# Editing a nanobody against a SusF/SusE family protein

The target is a SusF/SusE family outer membrane protein from Prevotellaceae, possibly a single domain of it: MTYKWTKLANQNPTEFKYVSLIGVGGKWNEGDDIDLKQVAPHNWYLAKQEIPAGGLKIRADHKWRDDGNWGFAEGQKYESKGTLITSGGSGNIPVPAGTYNIYFNDITGAYAFVEVK

The starting nanobody, numbered sequentially along its chain, is: EVQLVESGGGLVQPGGSLRLSCAASDYISSFAAMGWYRQAPGKGREFVAAISSGGSTYYADSVKGRFTISRDNSKNTVYLQMNSLRAEDTAVYYCAAKMWGPGEYQYWGQGTQVTVSS

This is the structural model for those sequences.
Amino acid sequence: MTYKWTKLANQNPTEFKYVSLIGVGGKWNEGDDIDLKQVAPHNWYLAKQEIPAGGLKIRADHKWRDDGNWGFAEGQKYESKGTLITSGGSGNIPVPAGTYNIYFNDITGAYAFVEVK
Amino acid sequence: EVQLVESGGGLVQPGGSLRLSCAASDYISSFAAMGWYRQAPGKGREFVAAISSGGSTYYADSVKGRFTISRDNSKNTVYLQMNSLRAEDTAVYYCAAKMWGPGEYQYWGQGTQVTVSS
Repeated sequence: MTYKWTKLANQNPTEFKYVSLIGVGGKWNEGDDIDLKQVAPHNWYLAKQEIPAGGLKIRADHKWRDDGNWGFAEGQKYESKGTLITSGGSGNIPVPAGTYNIYFNDITGAYAFVEVK
Repeated sequence: EVQLVESGGGLVQPGGSLRLSCAASDYISSFAAMGWYRQAPGKGREFVAAISSGGSTYYADSVKGRFTISRDNSKNTVYLQMNSLRAEDTAVYYCAAKMWGPGEYQYWGQGTQVTVSS
């Protein structure tokens, strides 16, 4: 077995203090972020979050930055899990109204909105 | 009010090239992203390419490898270099810009026609 760094292209990934939902309920302003909890390095989680219809994004450090700004690629269709792009050009995530356990990885952009029934 | 003005469209033969320009009335460094959409007759508007404020570029699969988006901040202009043009690239091409915040493009130009025909 040969050990190999799987992150060679990103050997010093950005460490964010906050990763949050923004835009929930149409609330896109300072102070409207809903913080996720970092449960392992670069892995973020939020339990039982109520999401109304209307779209949202994920952002780092309560700021708009190109490298801490996650959303859908153009033409991406909503699925309960997938991968977000990191870009100021990323689009809203059109999560259907519901209550979710939310998972997010800030290196890969991997996400899941797992409906709580 | 932000104004976006496209230019560089025209008639070109298949296999040819065109370069579109989009001049902005405000500093393009202040946008979260700028991009190009196109609309052929009877069809919906379709994404072509985008460039983020940090310089990351994104392309629709149908144009990847043939089109290149770039920007010149000193000229407040975004460019679309279109190579190896095909009949299916015929459309009105629109420049668009988005501010930081919600992920929707807020500003749109009036469009420039690109026609690829022998």

All structures and binding effects described here are computed, not measured.

1. The first mutant, S52T+G103S, is predicted to be severely damaging. In the starting design, Ser52 of CDR2 hydrogen-bonds to the target's Asp66, and the backbone of Gly103 in CDR3 bonds to the target's Asn92. The mutant cannot be placed reliably on the target, and either edit could be responsible. The starting sequence remains the working design.

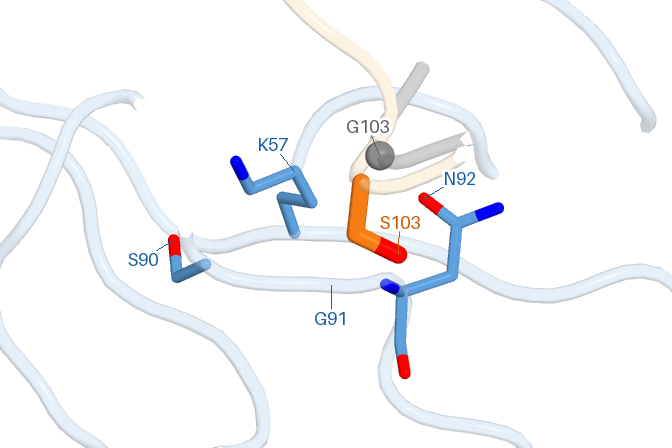
G103S laid onto the earlier pose near target Ser90, Gly91 and Asn92, with old side chains gray, new ones orange and target residues blue. Only one of the repeated predictions is pictured each time, with dashes for its possible hydrogen bonds; the text goes by what most predictions agree on, which may be fewer bonds.

2. A32R brings a large predicted loss. Ala32, in the binder's CDR1, rests against Gly88 of a target loop, and with arginine no dependable complex emerges. A glycine lets a partner approach its backbone closely, so there is probably little room for a long, charged side chain.

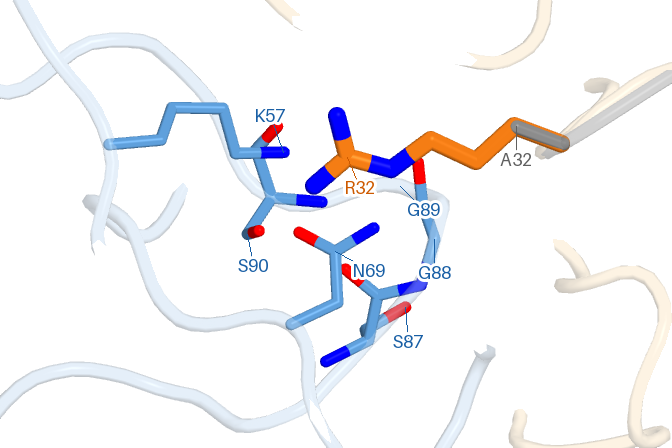
A32R laid onto the earlier pose near target Lys57, Asn69 and Gly88.

3. A32F also underperforms badly in silico, leaving the binding mode uncertain. Phenylalanine is uncharged, so the two results together suggest that size is what matters opposite the target's Gly88. The binder keeps Ala32.

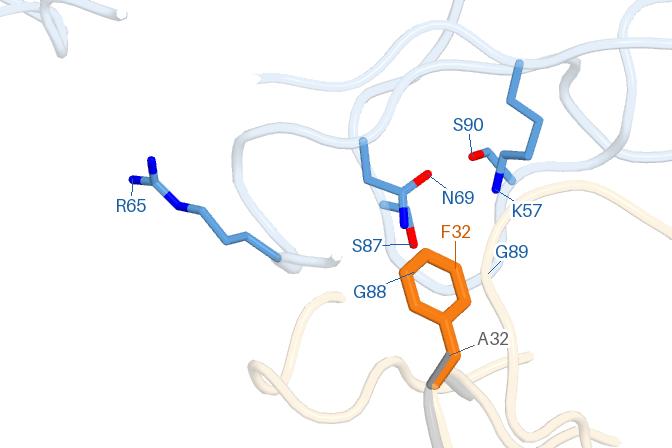
A32F laid onto the earlier pose near target Arg65, Asn69 and Gly88.

4. For G54W, the predicted effect is strongly negative. The binder's Gly54, in CDR2, only grazes the target's Asp66, yet the tryptophan mutant has no credible placement. The lost contact is too slight to explain this, but the loop may depend on glycine's small size or backbone freedom.

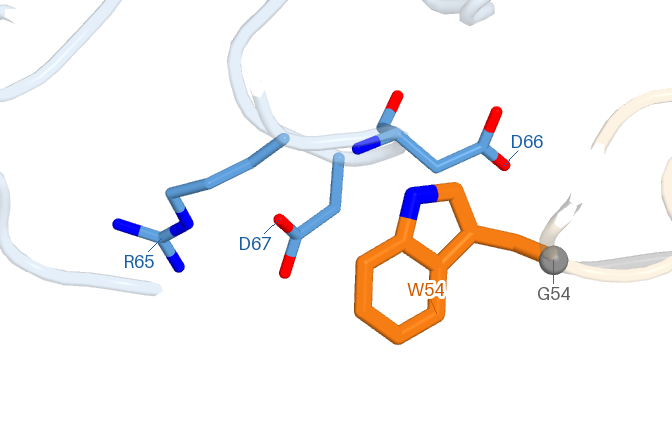
G54W laid onto the earlier pose near target Arg65, Asp66 and Asp67.

5. S52N is predicted to be highly damaging. The binder's serine hydroxyl, a good partner for the carboxylate of target Asp66, gives way to an amide, and the complex is no longer modelled with confidence. Asparagine can also donate hydrogen bonds, but its longer reach may not suit this spacing.

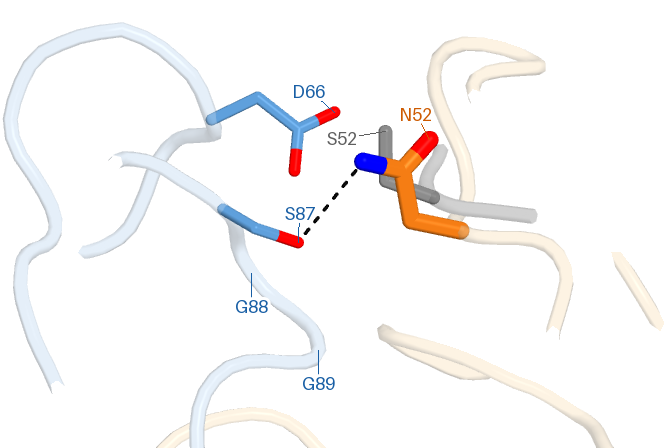
S52N beside target Asp66, Ser87, Gly88 and Gly89.

6. W100L gives a predicted loss. Trp100 in CDR3 lies against the target's Trp64, Arg65, Asp66 and Gly88, and leucine keeps all of these but Asp66. The binder's Pro102 gains contact with Trp64, but its Ser52 loses the bond to Asp66, and its Tyr58 loses both a bond to the target's Thr86 backbone and contact with Ser87. The broad indole ring appears to help seat CDR2 as well.

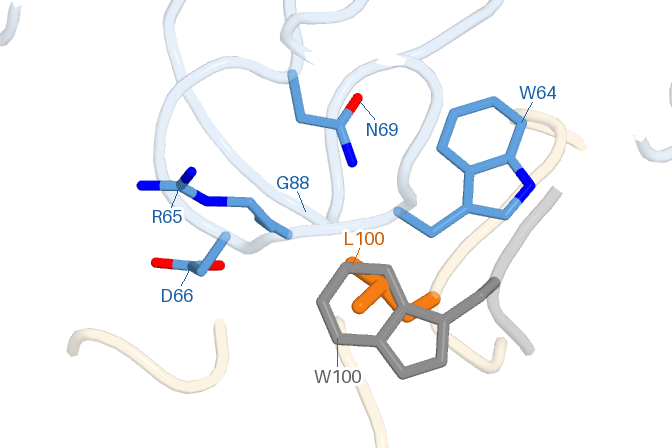
W100L among target Trp64, Arg65, Asp66 and Gly88.

7. S52T alone underperforms the working design in silico. Threonine retains a hydroxyl but only brushes the target's Asp66, Ser87 and Gly89, without the hydrogen bond serine makes. The binder's Tyr58 also loses its bond to the target's Thr86. The extra methyl group probably disturbs a close fit, though this loss is smaller than in the first mutant, where G103S is also present.

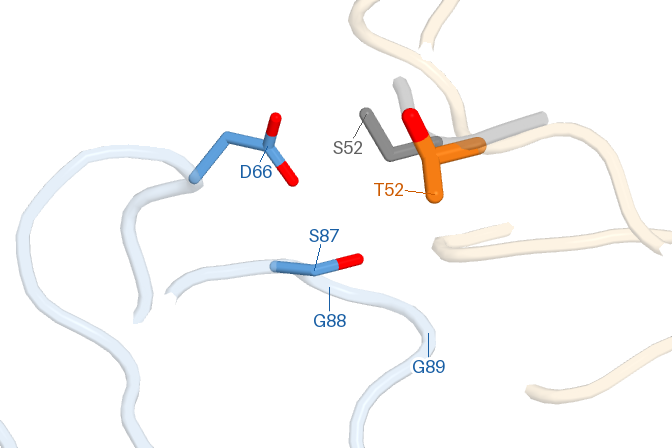
S52T beside target Asp66, Ser87, Gly88 and Gly89.

8. The predicted effect of K98T+G101F, both in CDR3, is sharply negative. The binder's Lys98 lies on target Gly89 and hydrogen-bonds to the backbone of Gly89 and Ser90, while its Gly101 skims target Trp28, Lys57 and Trp64. The mutant finds no reliable position. Threonine may be too short to reach the loop, or phenylalanine too large to fit.

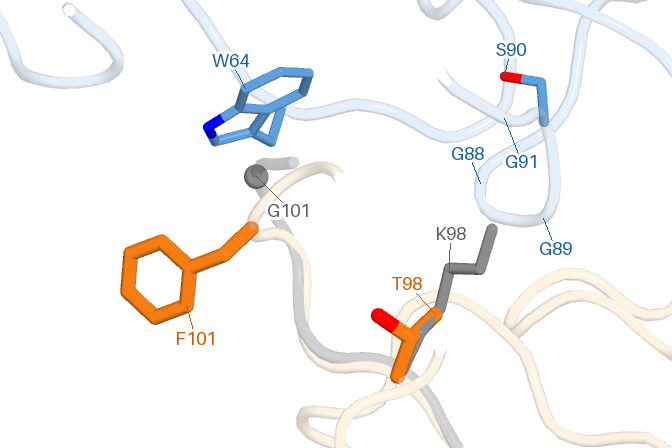
K98T+G101F laid onto the earlier pose near target Trp64, Gly89 and Ser90.

9. G101Y+G103N produces a large predicted loss, with no trustworthy complex. The binder's two CDR3 glycines flank Pro102, which rests on the target's Trp28, and Gly103 supplies the backbone bond to target Asn92. Side chains here could crowd the target or reshape the turn, although the two edits cannot be separated.

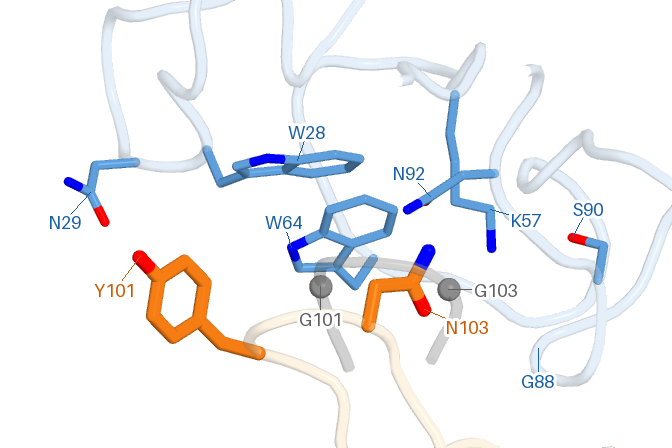
G101Y+G103N laid onto the earlier pose near target Trp28, Trp64 and Asn92.

10. G54A+P102R is predicted to be damaging. The binder's Arg102 still lies against target Trp28, while Ala54 loses glycine's faint contact with target Asp66. The target's Glu74 gains a salt bridge from binder Lys98 and packing from binder Ala50 and Tyr58. However, Ser52 and Tyr58 give up their hold on the target's Asp66, Thr86 and Ser87, and the new contacts apparently do not compensate.

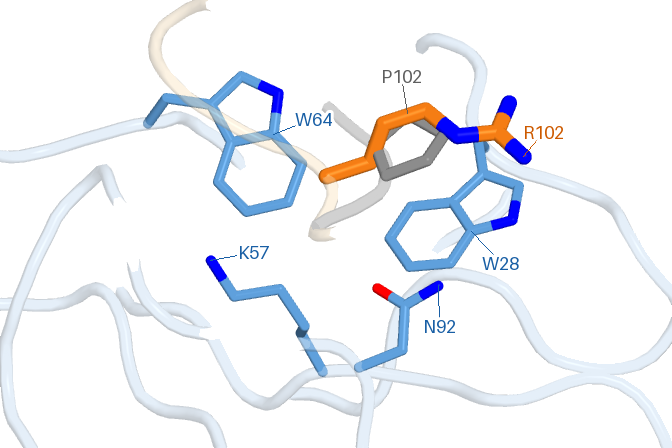
P102R near target Trp28, Lys57, Trp64 and Asn92.

11. S56R+Y58F, in CDR2, is predicted to be advantageous. Where the binder's Ser56 hardly reaches target Asp66, arginine forms a salt bridge with it and lies against Thr86. Phe58 keeps tyrosine's packing on target Ile85 and Ser87 but lacks the hydroxyl that bonds to Thr86. The backbone of binder Gly54 now bonds to Asp66 too, while binder Lys98 trades its bonds to target Gly89 and Ser90 for one to Gly88, nearing the like-charged Lys57. The salt bridge is a plausible source of the gain, though neither edit is isolated. This mutant becomes the working design.

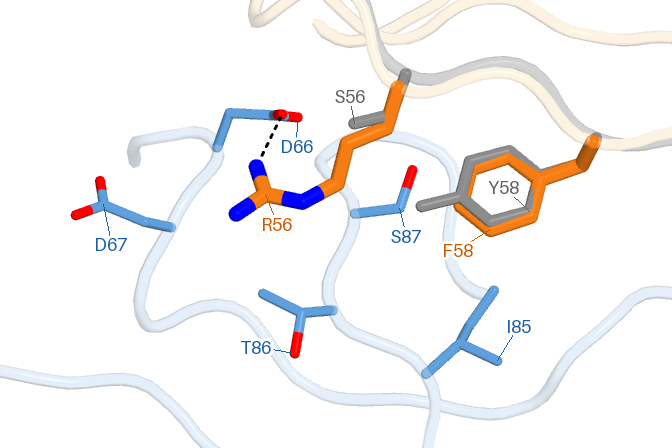
S56R+Y58F beside target Asp66, Ile85, Thr86 and Ser87.

12. F58S outperforms the new working design in silico and is carried forward. Serine gives up the ring's packing on target Ile85 and Ser87 and makes no lasting contact of its own. The binder's Arg56 now lies against Ser87, and its Lys98 returns to the backbone of target Gly89 and Ser90, leaving Gly88 and the positive charge of Lys57. Removing the ring may let these side chains settle more favorably.

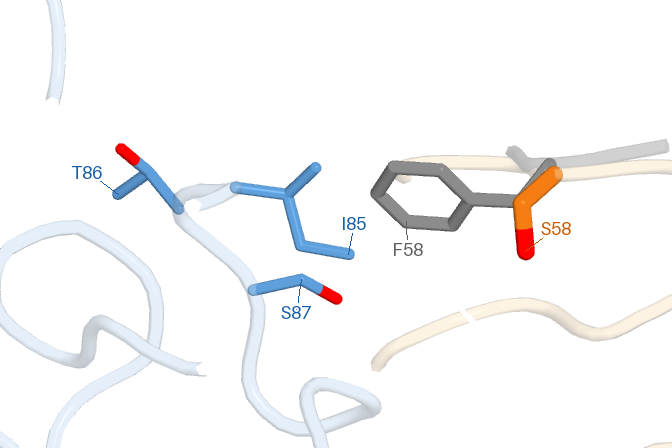
F58S beside target Ile85, Thr86 and Ser87.

13. S53R causes a large predicted loss. The binder's Ser53, in CDR2, sits at the fringe of target Asp66, whereas arginine lies against target Trp28 and Trp64. The nanobody shifts position, and its framework Tyr37 stops packing against target Glu74. The new contacts seem to come at the cost of the established arrangement.

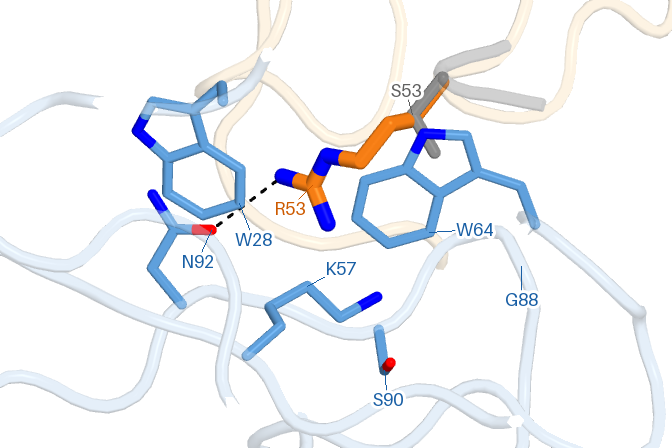
S53R near target Trp28, Lys57 and Trp64, with the previous binder laid onto the new pose.

14. A33P+Y105L is predicted to be very damaging, and its placement is unreliable. The binder's Ala33 in CDR1 lightly touches target Gly88 and Gly89, and its Tyr105 in CDR3 just reaches target Glu74. Such weak contacts do not explain the result, although proline could distort the binder's backbone.

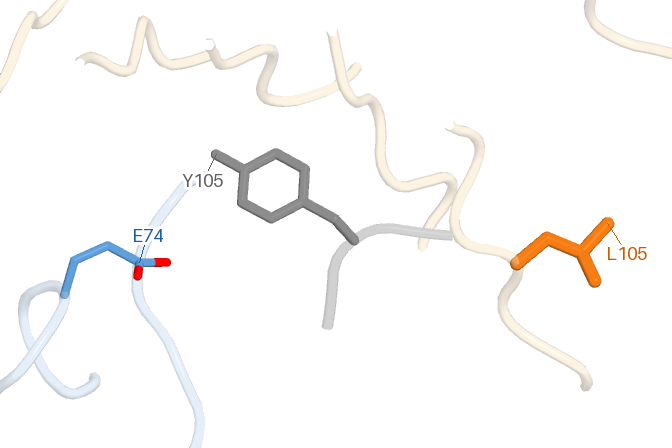
Y105L laid onto the earlier pose near target Glu74.

15. A33I+R56T underperforms by a wide margin in silico, with no well-defined complex. In the working design, Arg56 pairs with target Asp66, bonds to the Thr86 backbone and lies along Thr86 and Ser87. Threonine has neither that charge nor that reach. Isoleucine at binder position 33 may also crowd the target's Gly88 and Gly89, so the cause remains open.

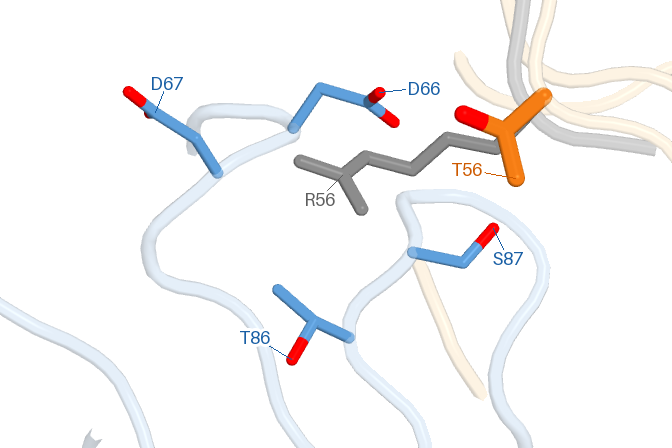
R56T laid onto the earlier pose near target Asp66, Thr86 and Ser87.

16. The predicted effect of K98R+Y105H is strongly negative, and the binding mode is again unresolved. Arginine preserves the charge of the binder's Lys98, but its flat guanidinium group may not reproduce the bonds to the backbone of target Gly89 and Ser90. Histidine at position 105, near target Glu74, could also contribute.

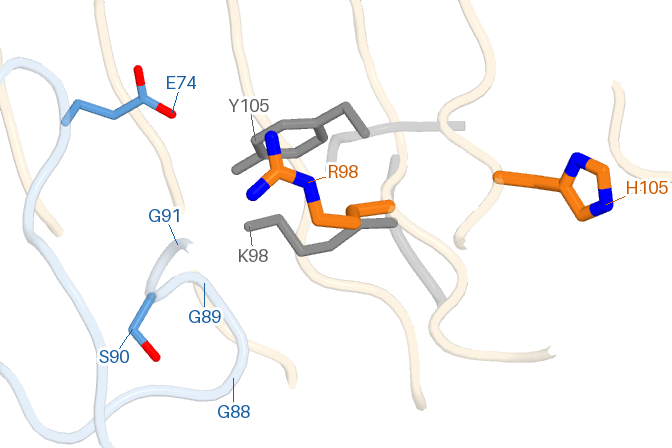
K98R+Y105H laid onto the earlier pose near target Glu74, Gly89 and Ser90.

17. R56N+G101Q gives a large predicted loss and no convincing placement. Asparagine cannot form the salt bridge with target Asp66, and glutamine adds bulk to CDR3 beside target Trp64. Either is a plausible cause, and the binder keeps Arg56 and Gly101.

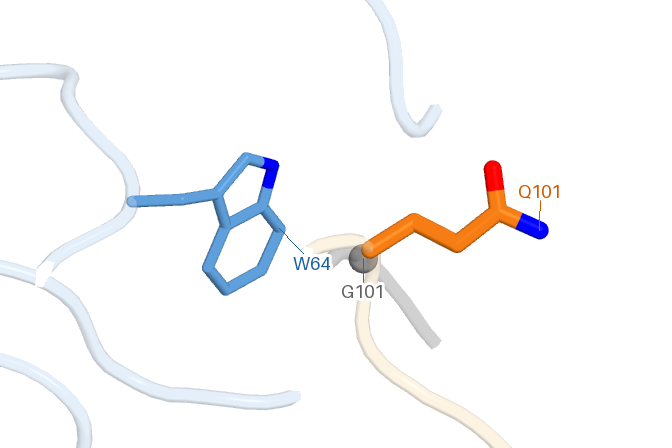
G101Q laid onto the earlier pose near target Trp64.

18. S53P+G54K is predicted to be severely damaging. The binder's Pro53 grazes target Asp66 as serine does. Its Lys54 retains the backbone bond to Asp66, packs against that residue and adds a salt bridge to target Asp67. These contacts do not account for the loss, which may reflect strain in CDR2 from adding a proline and removing a glycine.

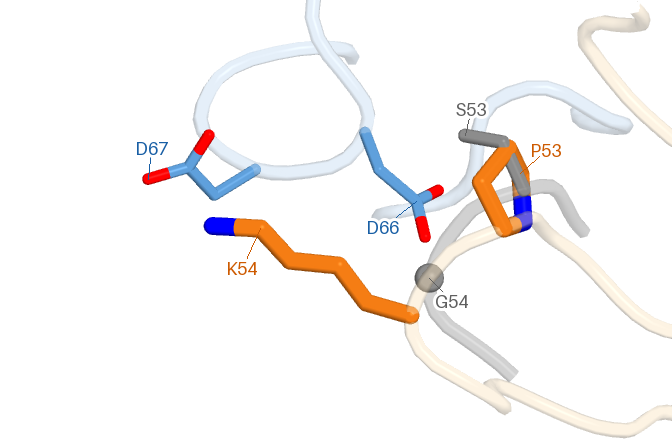
S53P+G54K beside target Asp66 and Asp67.

19. G55N+M99R brings a predicted gain and becomes the working design. In CDR2, Asn55 loses glycine's marginal contact with target Asp66, and in CDR3 neither Met99 nor Arg99 engages the target steadily. The contacts do not explain the gain, and neither edit can be credited alone.

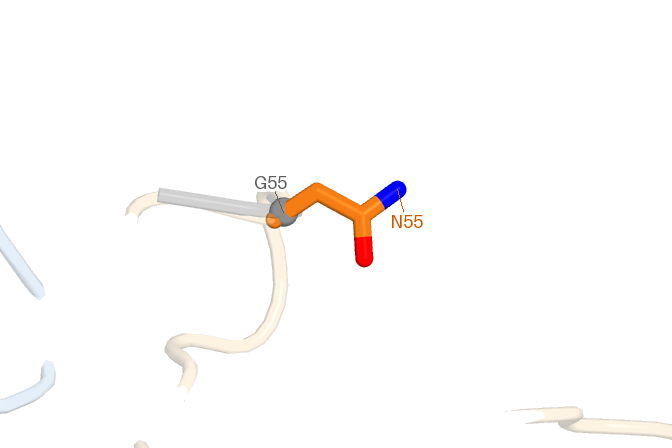
G55N, with no target residue close enough to be drawn.

The best design overall carries G55N+S56R+Y58S+M99R. It far outperforms the starting nanobody in silico, and its interface is modelled with confidence. Its sequence is: EVQLVESGGGLVQPGGSLRLSCAASDYISSFAAMGWYRQAPGKGREFVAAISSGNRTSYADSVKGRFTISRDNSKNTVYLQMNSLRAEDTAVYYCAAKRWGPGEYQYWGQGTQVTVSS

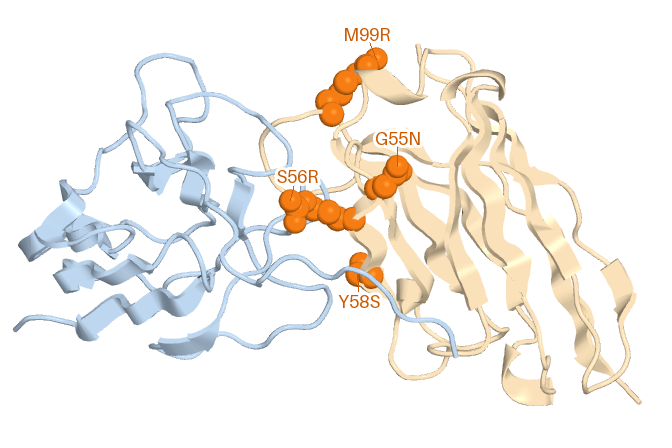
The final complex, with the target pale blue, the binder pale orange and side chains that differ from the start as orange spheres.

The predictions favor a binder that surrounds the target's Asp66 with a small hydroxyl at Ser52, a backbone hydrogen bond from Gly54 and a long, positive side chain at Arg56. Against the target loop from Thr86 to Asn92, they favor a small Ala32, the slender amine of Lys98, and serine over phenylalanine at position 58 once Arg56 is present. The binder's broad Trp100 spans target Trp64, Arg65, Asp66 and Gly88, and its Pro102 covers Trp28. The binder's Gly103 backbone and Glu104 bond to target Asn92, while the aromatic framework residues Tyr37 and Phe47, neither of them edited, meet target Glu74.

The predictions disfavor bulk at binder positions 32 and 54, arginine at 53, and even modest enlargement of Ser52. Every mutant that alters the binder's Ala33, Lys98, Gly101, Gly103 or Tyr105 also fares badly, though always with a second edit, so the case for keeping each is less certain. New contacts, even salt bridges, are not enough for a predicted gain, and the favored designs preserve the existing fit around the target's Asp66 and its glycine-rich loop.